A helical surface crowded with charged side chains poses a chemical problem: a binder must displace water from it while compensating the charges it buries. The site studied here, on the mitochondrial pentatricopeptide repeat-containing protein At1g62670 of Phtheirospermum japonicum, mixed acidic, basic and hydrophobic residues.

Target sequence: MFKEGLCELDVVTYGIVIDGLCKAGNVAVAIELLRVMEKRRSCKPDTHIYSMVIDGLCKDRMIDSALKLFDEMSEKDIVPNVVTYSALICGLCNLSRWGEVKMLLEKMIDYKS

Starting antibody Fv: VH: EVHLQQSGPELVKPGASVKMSCKTSGYSSTRYSIHWMKQSHGKSLEWIGGIDVRKLEVTYNQKFKVRATLTVGRSSSTAYMDLRSLTSEDSAVYYCVRVHHGITPILTVWGAGTTVTVSS VL: DIVLTQSPGSLTVSLGQRATISCRASESLIENDLQLLHWYQQKPGQSPKLLIYRAYFLNFGIPARFNGSGSGTDFALTINPVEADDVATYFCQQDLRNTWTFGGGTKLEIK

Predicted complex (target, then binder):
């Protein structure tokens, strides 16, 4: 009971802090907090957490960092959603990286199956 | 963090076979391929082939296709390479390389290598 | 097989200078708007380490003094300024049509 209640508070708290850090342009610290969450067994990051950091990275023009984090989601079997894909596609289009856009679109089709 | 553990050194006679292993440890999905590389002392790398561990699809370098077999034990997260009809030219370090099926090759992990010595 | 020809085979430079390594492919390495040419660094007794992927993009932890350029069949790796830690052998690698080949390597040394 107490551990599960602490876990839920921790996840919500991490989410609020990570969102705030990304909006303030401090994505480096947001990534550090994400790495802390990954080491906790009861408070693993979910699709929402990853998508917030990915969006922050894209807005900071750190697209290769965002792509790395996206690939980490797949590595951990964390399913991206439309928010995740939209952030990456927008960032890649702004950089004219059309090959990577094509790869992302193909992955969206694969996840539907 | 994902790690690859390769089997230990092998000393074999010409004409023999060797079966090397490459075990993935750490948290990971099955969305990856294992590739095998040969590097003779002081030389560049030769790609032997790769196996998609989820689909069990194998692609071989034609130079090695007759003599190499790539397999995977999915329950043990271990890839294997069986190399047959060995000659002194097969003395080399053999690397396994884990390639995540992602947008980038950034998550690629290399094993430390297995040394194979073919003695006459 | 796609052949990658690196030049020079070895290169000696002074600390702080620019080093340029070229890689020429026997056919275009463009597939779906991707340049399928990558650069690796290998120090003695170690596994290769990815420096640059898809001709241009730095892998994580790689200093910005490494730079990739070129397209199609002609590619280059530039190190500027060269530092002592850069003493290594450098390989280009391609993965067009899911088949891999490596260049012959370029050994970088400091005067």
């Amino acid at each position: 009971m107490f551990k599960e209640g602490l876990c839920e508070l921790d996840v919500v708290t991490y989410g609020i802090v990570i969102d705030g850090l990304c909006k303030a342009g401090n994505v480096a610290v947001a990534i550090e907090l994400l790495r802390v969450m990954e080491k906790r067994r009861s408070c693993k990051p979910d699709t929402h957490i990853y998508s917030m950091v990915i969006d922050g990275l894209c807005k900071d023009r750190m697209i290769d960092s965002a792509l790395k984090l996206f690939d980490e989601m797949s590595e951990k079997d964390i399913v991206p959603n439309v928010v995740t894909y939209s952030a990456l596609i927008c960032g890649l289009c702004n950089l004219s990286r059309w090959g990577e856009v094509k790869m992302l679109l193909e992955k969206m089709i694969d996840y539907k199956s | 963090e994902v790690h690859l553990q390769q089997s230990g050194p092998e000393l074999v006679k010409p004409g023999a076979s060797v079966k090397m292993s490459c075990k993935t440890s750490g948290y990971s999905s099955t969305r990856y391929s294992i590739h095998w590389m040969k590097q003779s002392h002081g030389k560049s790398l030769e790609w032997i082939g790769g196996i998609d561990v989820r689909k069990l699809e194998v692609t071989y370098n034609q130079k090695f296709k007759v003599r190499a077999t790539l397999t995977v034990g999915r329950s043990s997260s271990t890839a294997y390479m069986d190399l047959r009809s060995l000659t002194s030219e097969d003395s080399a370090v053999y690397y396994c390389v884990r390639v995540h099926h992602g947008i980038t090759p950034i998550l690629t992990v290399w094993g430390a290598g297995t040394t194979v010595t073919v003695s006459s | 097989d796609i052949v990658l020809t690196q030049s020079p085979g070895s290169l000696t430079v002074s600390l702080g200078q620019r080093a340029t390594i070229s890689c020429r492919a026997s056919e275009s390495l463009i597939e779906n708007d991707l340049q399928l040419l990558h650069w690796y660094q290998q120090k003695p007794g170690q596994s290769p380490k990815l420096l640059i992927y898809r001709a241009y993009f730095l892998n994580f932890g790689i200093p910005a003094r490494f730079n990739g350029s070129g397209s199609g069949t002609d590619f280059a790796l530039t190190i500027n300024p060269v530092e002592a830690d850069d003493v290594a052998t450098y390989f280009c690698q391609q993965d067009l049509r899911n088949t891999w080949t490596f260049g012959g390597g370029t050994k970088l040394e400091i005067k």

All structures and outcomes were predicted by a model, and none was measured experimentally. Numbering is sequential along each chain. Antibody residues are labelled heavy or light, and all others belong to the target.

## Candidate 1

Light F57→D and F60→L replaced rings that lay against R97 and against S65 and K68, respectively. The candidate ranked worse than the starting design. Light L60 kept only the K68 contact, and light D57 sat near D64, where repulsion between carboxylates may have contributed.

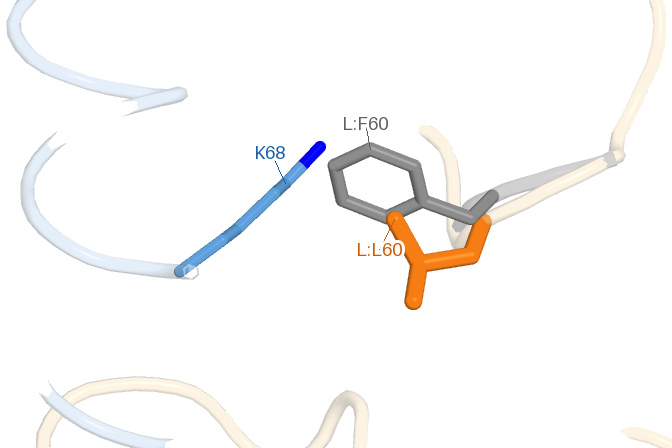
Light F60→L beside K68, with the old binder laid onto the new pose (old side chain gray, new orange, target blue). Dashes in these pictures mark polar contacts in a single prediction; only those that persist from model to model count as bonds in the text.

## Candidate 2

Light N32→T and D33→N altered residues that skimmed the surface around G99, while light R54→N removed the salt-bridge partner of E100. Binding became far less likely, by the model. No reliable pose emerged, so the lost charge pair was only a suspected cause.

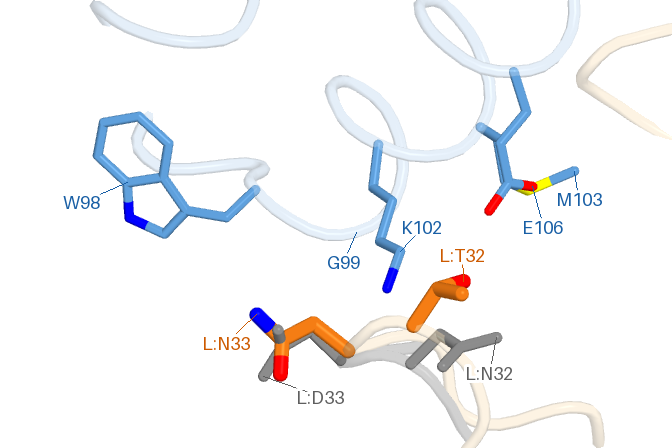
Light N32→T and D33→N near W98, G99 and K102.

## Candidate 3

Heavy H100→R replaced a ring that rested on D71, S74 and E75 and hydrogen-bonded to S74 and the D71 backbone. Light R54→K changed the partner of E100. The pair ranked far worse and could not be placed with confidence. Lysine retained the charge, so altered shape at either position was a plausible cause.

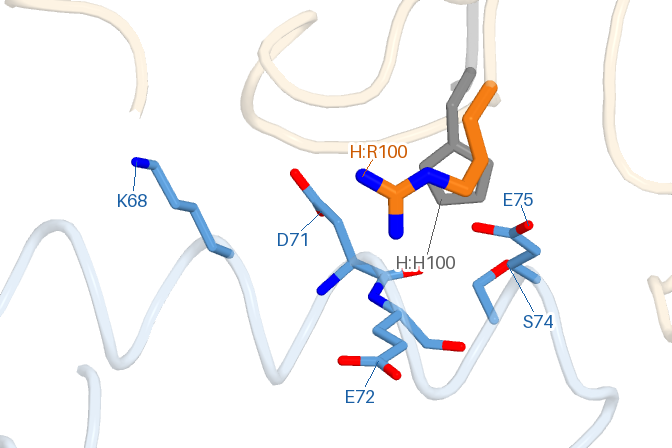
Heavy H100→R with D71, S74 and E75.

## Candidate 4

Light F57→I exchanged the ring on R97 for a branched aliphatic group. This candidate ranked better and became the running best. The isoleucine only grazed D64, R97 and E100. Heavy R31 traded its D77 salt bridge for contact with Y111, and light Y53 lost its hydrogen bond to D64. These contacts did not explain the gain.

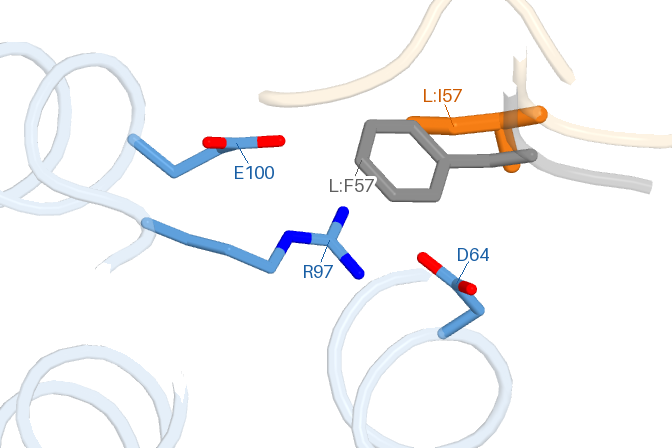
Light F57→I among D64, R97 and E100.

## Candidate 5

Heavy H100→N removed the ring over D71, S74 and E75, and heavy G102→E replaced a glycine that brushed D71, M103 and K107. The model judged binding far less likely than for the running best and found no dependable pose. Glutamate may have crowded the loop or repelled D71, though losing the ring could also have mattered.

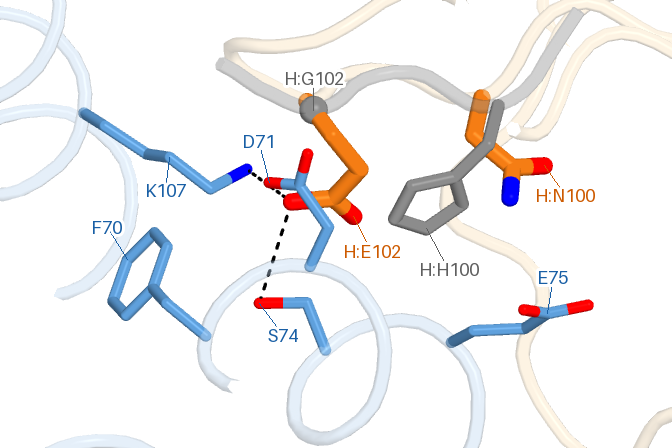
Heavy G102→E and H100→N near D71, S74, E75 and K107.

## Candidate 6

Heavy R98→N changed the salt-bridge partner of E75. It came with light L34→Y, at a contact with G99 and M103, and light F60→H, at one with D64, S65 and K68. The combination ranked far worse. Its pose was uncertain, and the effects of lost charge, added bulk and greater polarity could not be separated.

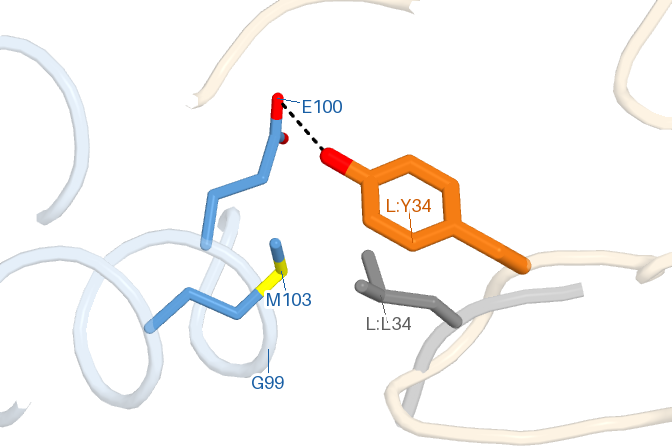
Light L34→Y beside G99, E100 and M103.

## Candidate 7

Heavy H100→N, at the D71, S74 and E75 patch, was combined with heavy V58→T and light Q35→E, both at positions without lasting target contact. This candidate was far less likely to bind, by the model. Heavy N100 hydrogen-bonded to E75 but lost the histidine's other interactions. As the other mutated residues stayed off the target, the missing ring was the likeliest cause.

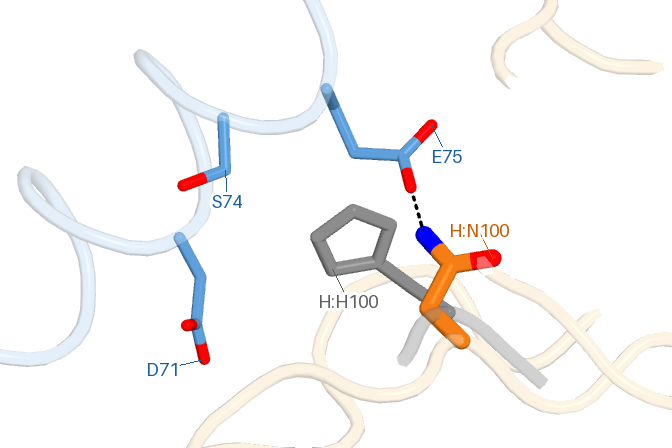
Heavy H100→N facing D71, S74 and E75.

## Candidate 8

Light N32→W replaced an amide that touched and hydrogen-bonded to K102. It ranked worse. Tryptophan spread across W98, G99 and K102, and light D33 gained hydrogen bonds to the W98 and G99 backbone but approached E100. That repulsion, with the lost hydrogen bonds to K102 and between heavy S29 and E75, may have outweighed the added contact.

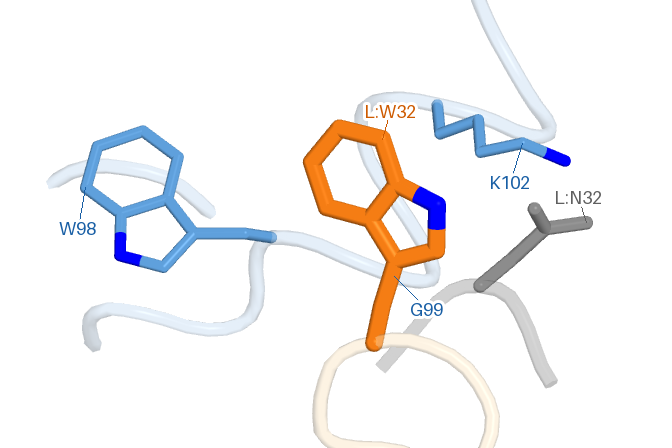
Light N32→W with W98, G99 and K102.

## Candidate 9

Heavy S28→T, heavy G102→A and light Y53→R all changed marginal contacts: the first with E75 and D77, the second with D71, M103 and K107, and the third with D64. The ranking was far worse, with no trustworthy pose. The heavy loop may have needed glycine's small size or backbone freedom, but that mutation was not isolated.

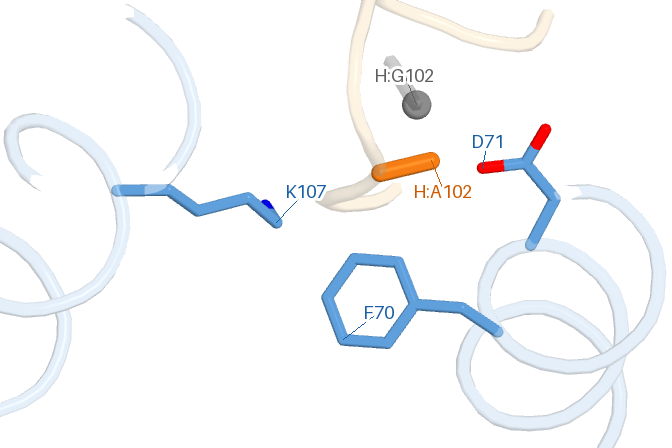
Heavy G102→A near F70, D71 and K107.

## Candidate 10

Heavy V58→T, away from the interface, accompanied heavy H100→F, at the ring on D71, S74 and E75. The ranking barely moved, and neither mutation was kept. Phenylalanine covered the same residues without the histidine's hydrogen bonds, suggesting that a flat ring mattered more here than polarity.

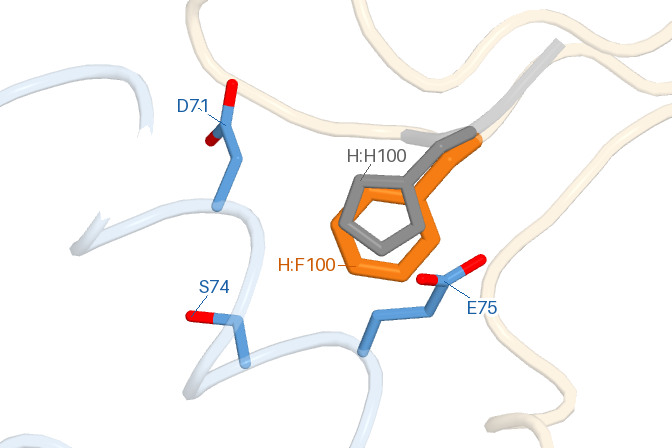
Heavy H100→F against D71, S74 and E75.

## Candidate 11

Heavy T104→S trimmed a residue that touched L67 and hydrogen-bonded to D71. Heavy L107→Y enlarged one lying on D71, E72 and E75, and light F60→H changed the ring on D64, S65 and K68. Predicted binding was far less likely. Tyrosine kept the leucine's partners, but serine lost L67 while holding D71, and histidine made no lasting contact. Reduced nonpolar packing probably contributed.

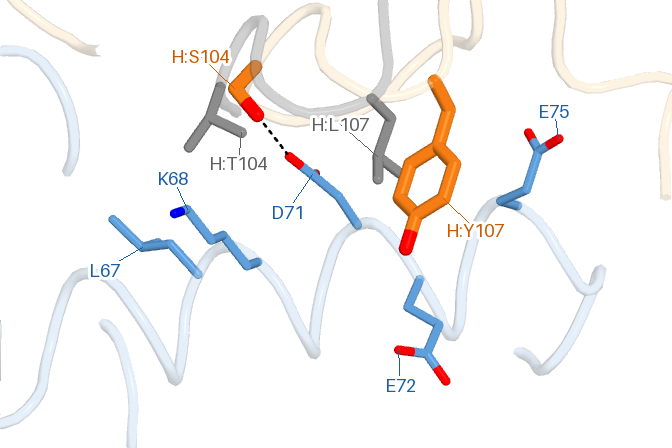
Heavy L107→Y and T104→S with L67, D71, E72 and E75.

## Candidate 12

Light L34→M put a more flexible side chain at the contact with G99 and M103. It ranked about level with the running best and was not retained. Methionine also reached E100, and light N32 gained a backbone hydrogen bond to G99, apparently without net benefit.

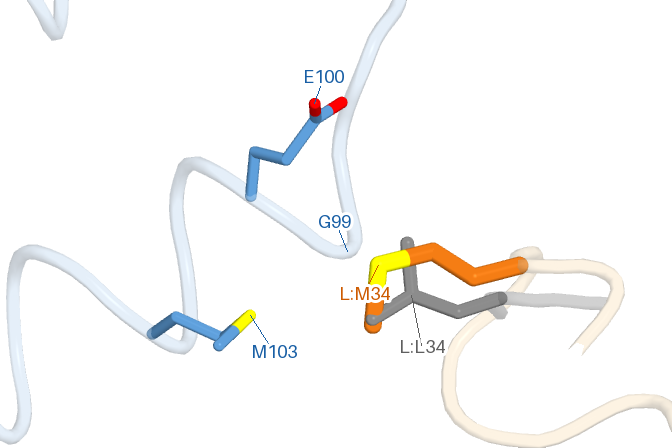
Light L34→M beside G99, E100 and M103.

## Candidate 13

Heavy Y27→D, at a position then lacking stable contact, joined heavy H100→F at the D71, S74 and E75 patch and light N32→W at the K102 contact. The model found this candidate more likely to bind, and it became the running best. Both new rings made the contacts seen earlier, and light D33 again bonded to the W98 and G99 backbone. Heavy D27 lay near the like-charged E75, so the contacts did not explain why the combination succeeded where tryptophan alone had not.

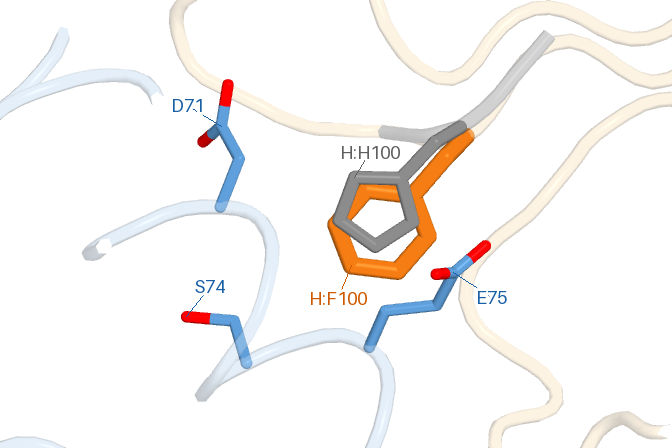
Heavy H100→F over D71, S74 and E75.

## Candidate 14

Heavy I106→T changed a residue resting on K68, and light L34→M one now touching G99 and E100. The pair ranked better, and both were carried forward. Threonine stayed on K68, methionine lay against G99 and M103, and light D33 neared E100. A smaller, polar neighbour may have suited K68. Methionine alone had been neutral, but on an earlier background, so the credit remained uncertain.

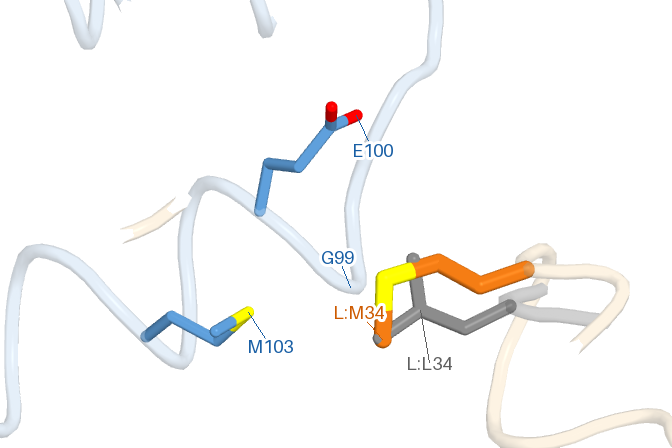
Light L34→M with G99, E100 and M103.

## Candidate 15

Light M34→Y replaced the side chain on G99 and M103, and light Y53→K a framework residue in glancing contact with D64. By the model, binding was far less likely, and no pose was convincing. Both candidates with light Y34 fared badly, hinting at limited room, although each carried other mutations.

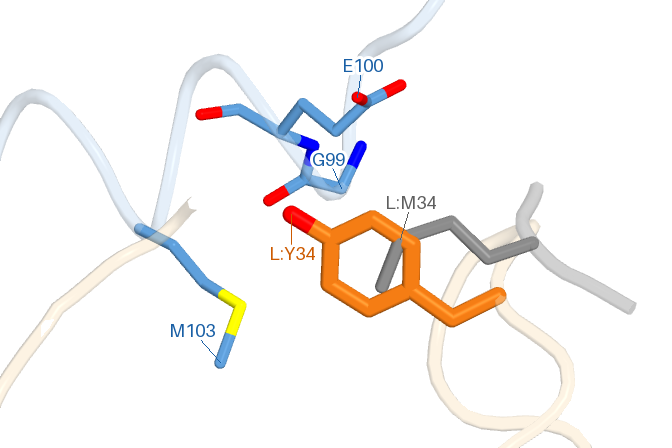
Light M34→Y near G99, E100 and M103.

## Candidate 16

Heavy S29→L enlarged a residue that sat against E75. The ranking was essentially unchanged, and serine was retained. Leucine left E75 and only brushed D77, suggesting that this peripheral contact contributed little.

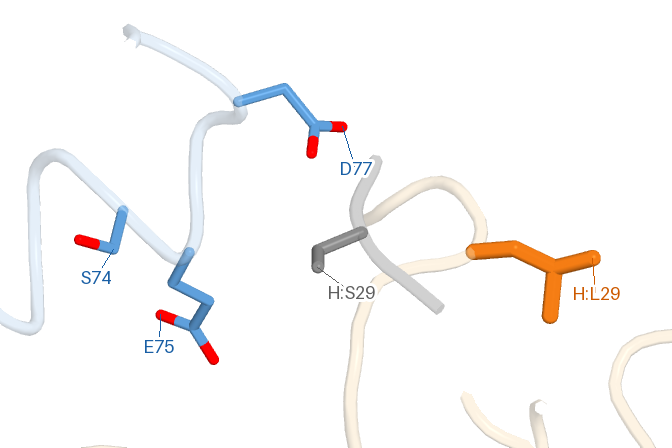
Heavy S29→L near S74, E75 and D77.

## The final design

Candidate 14 was the best overall and ranked far better than the start, with a confidently predicted interface. It carried heavy Y27→D, H100→F and I106→T, and light N32→W, L34→M and F57→I.

Final sequences: VH: EVHLQQSGPELVKPGASVKMSCKTSGDSSTRYSIHWMKQSHGKSLEWIGGIDVRKLEVTYNQKFKVRATLTVGRSSSTAYMDLRSLTSEDSAVYYCVRVFHGITPTLTVWGAGTTVTVSS VL: DIVLTQSPGSLTVSLGQRATISCRASESLIEWDMQLLHWYQQKPGQSPKLLIYRAYILNFGIPARFNGSGSGTDFALTINPVEADDVATYFCQQDLRNTWTFGGGTKLEIK

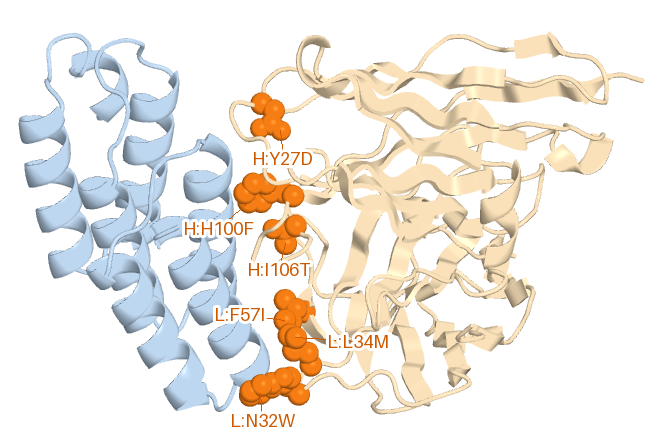
The final complex, with the target pale blue, the binder pale orange and side chains that differ from the start as orange spheres.

The predictions favored an interface centred on the third heavy-chain loop. Heavy I103, never mutated, lay among L67, F70, M103 and L104, while heavy T104 touched L67 and hydrogen-bonded to D71. The better-ranked designs had a ring, histidine or phenylalanine, at heavy 100, glycine at heavy 102, and arginines at heavy 98 and light 54 paired with E75 and E100. Around this core, the model favored isoleucine at light 57, leucine or methionine at light 34, and light F60 and heavy T106 against K68. Light W32 was favored only in combination.

The predictions argued against an acid at light 57 near D64, tyrosine at light 34, basic residues at light 53, any side chain at heavy 102, and replacement of either bridging arginine, light F60 or the ring at heavy 100 by the less similar residues tried. These warnings came from combined mutations, so each remained an inference.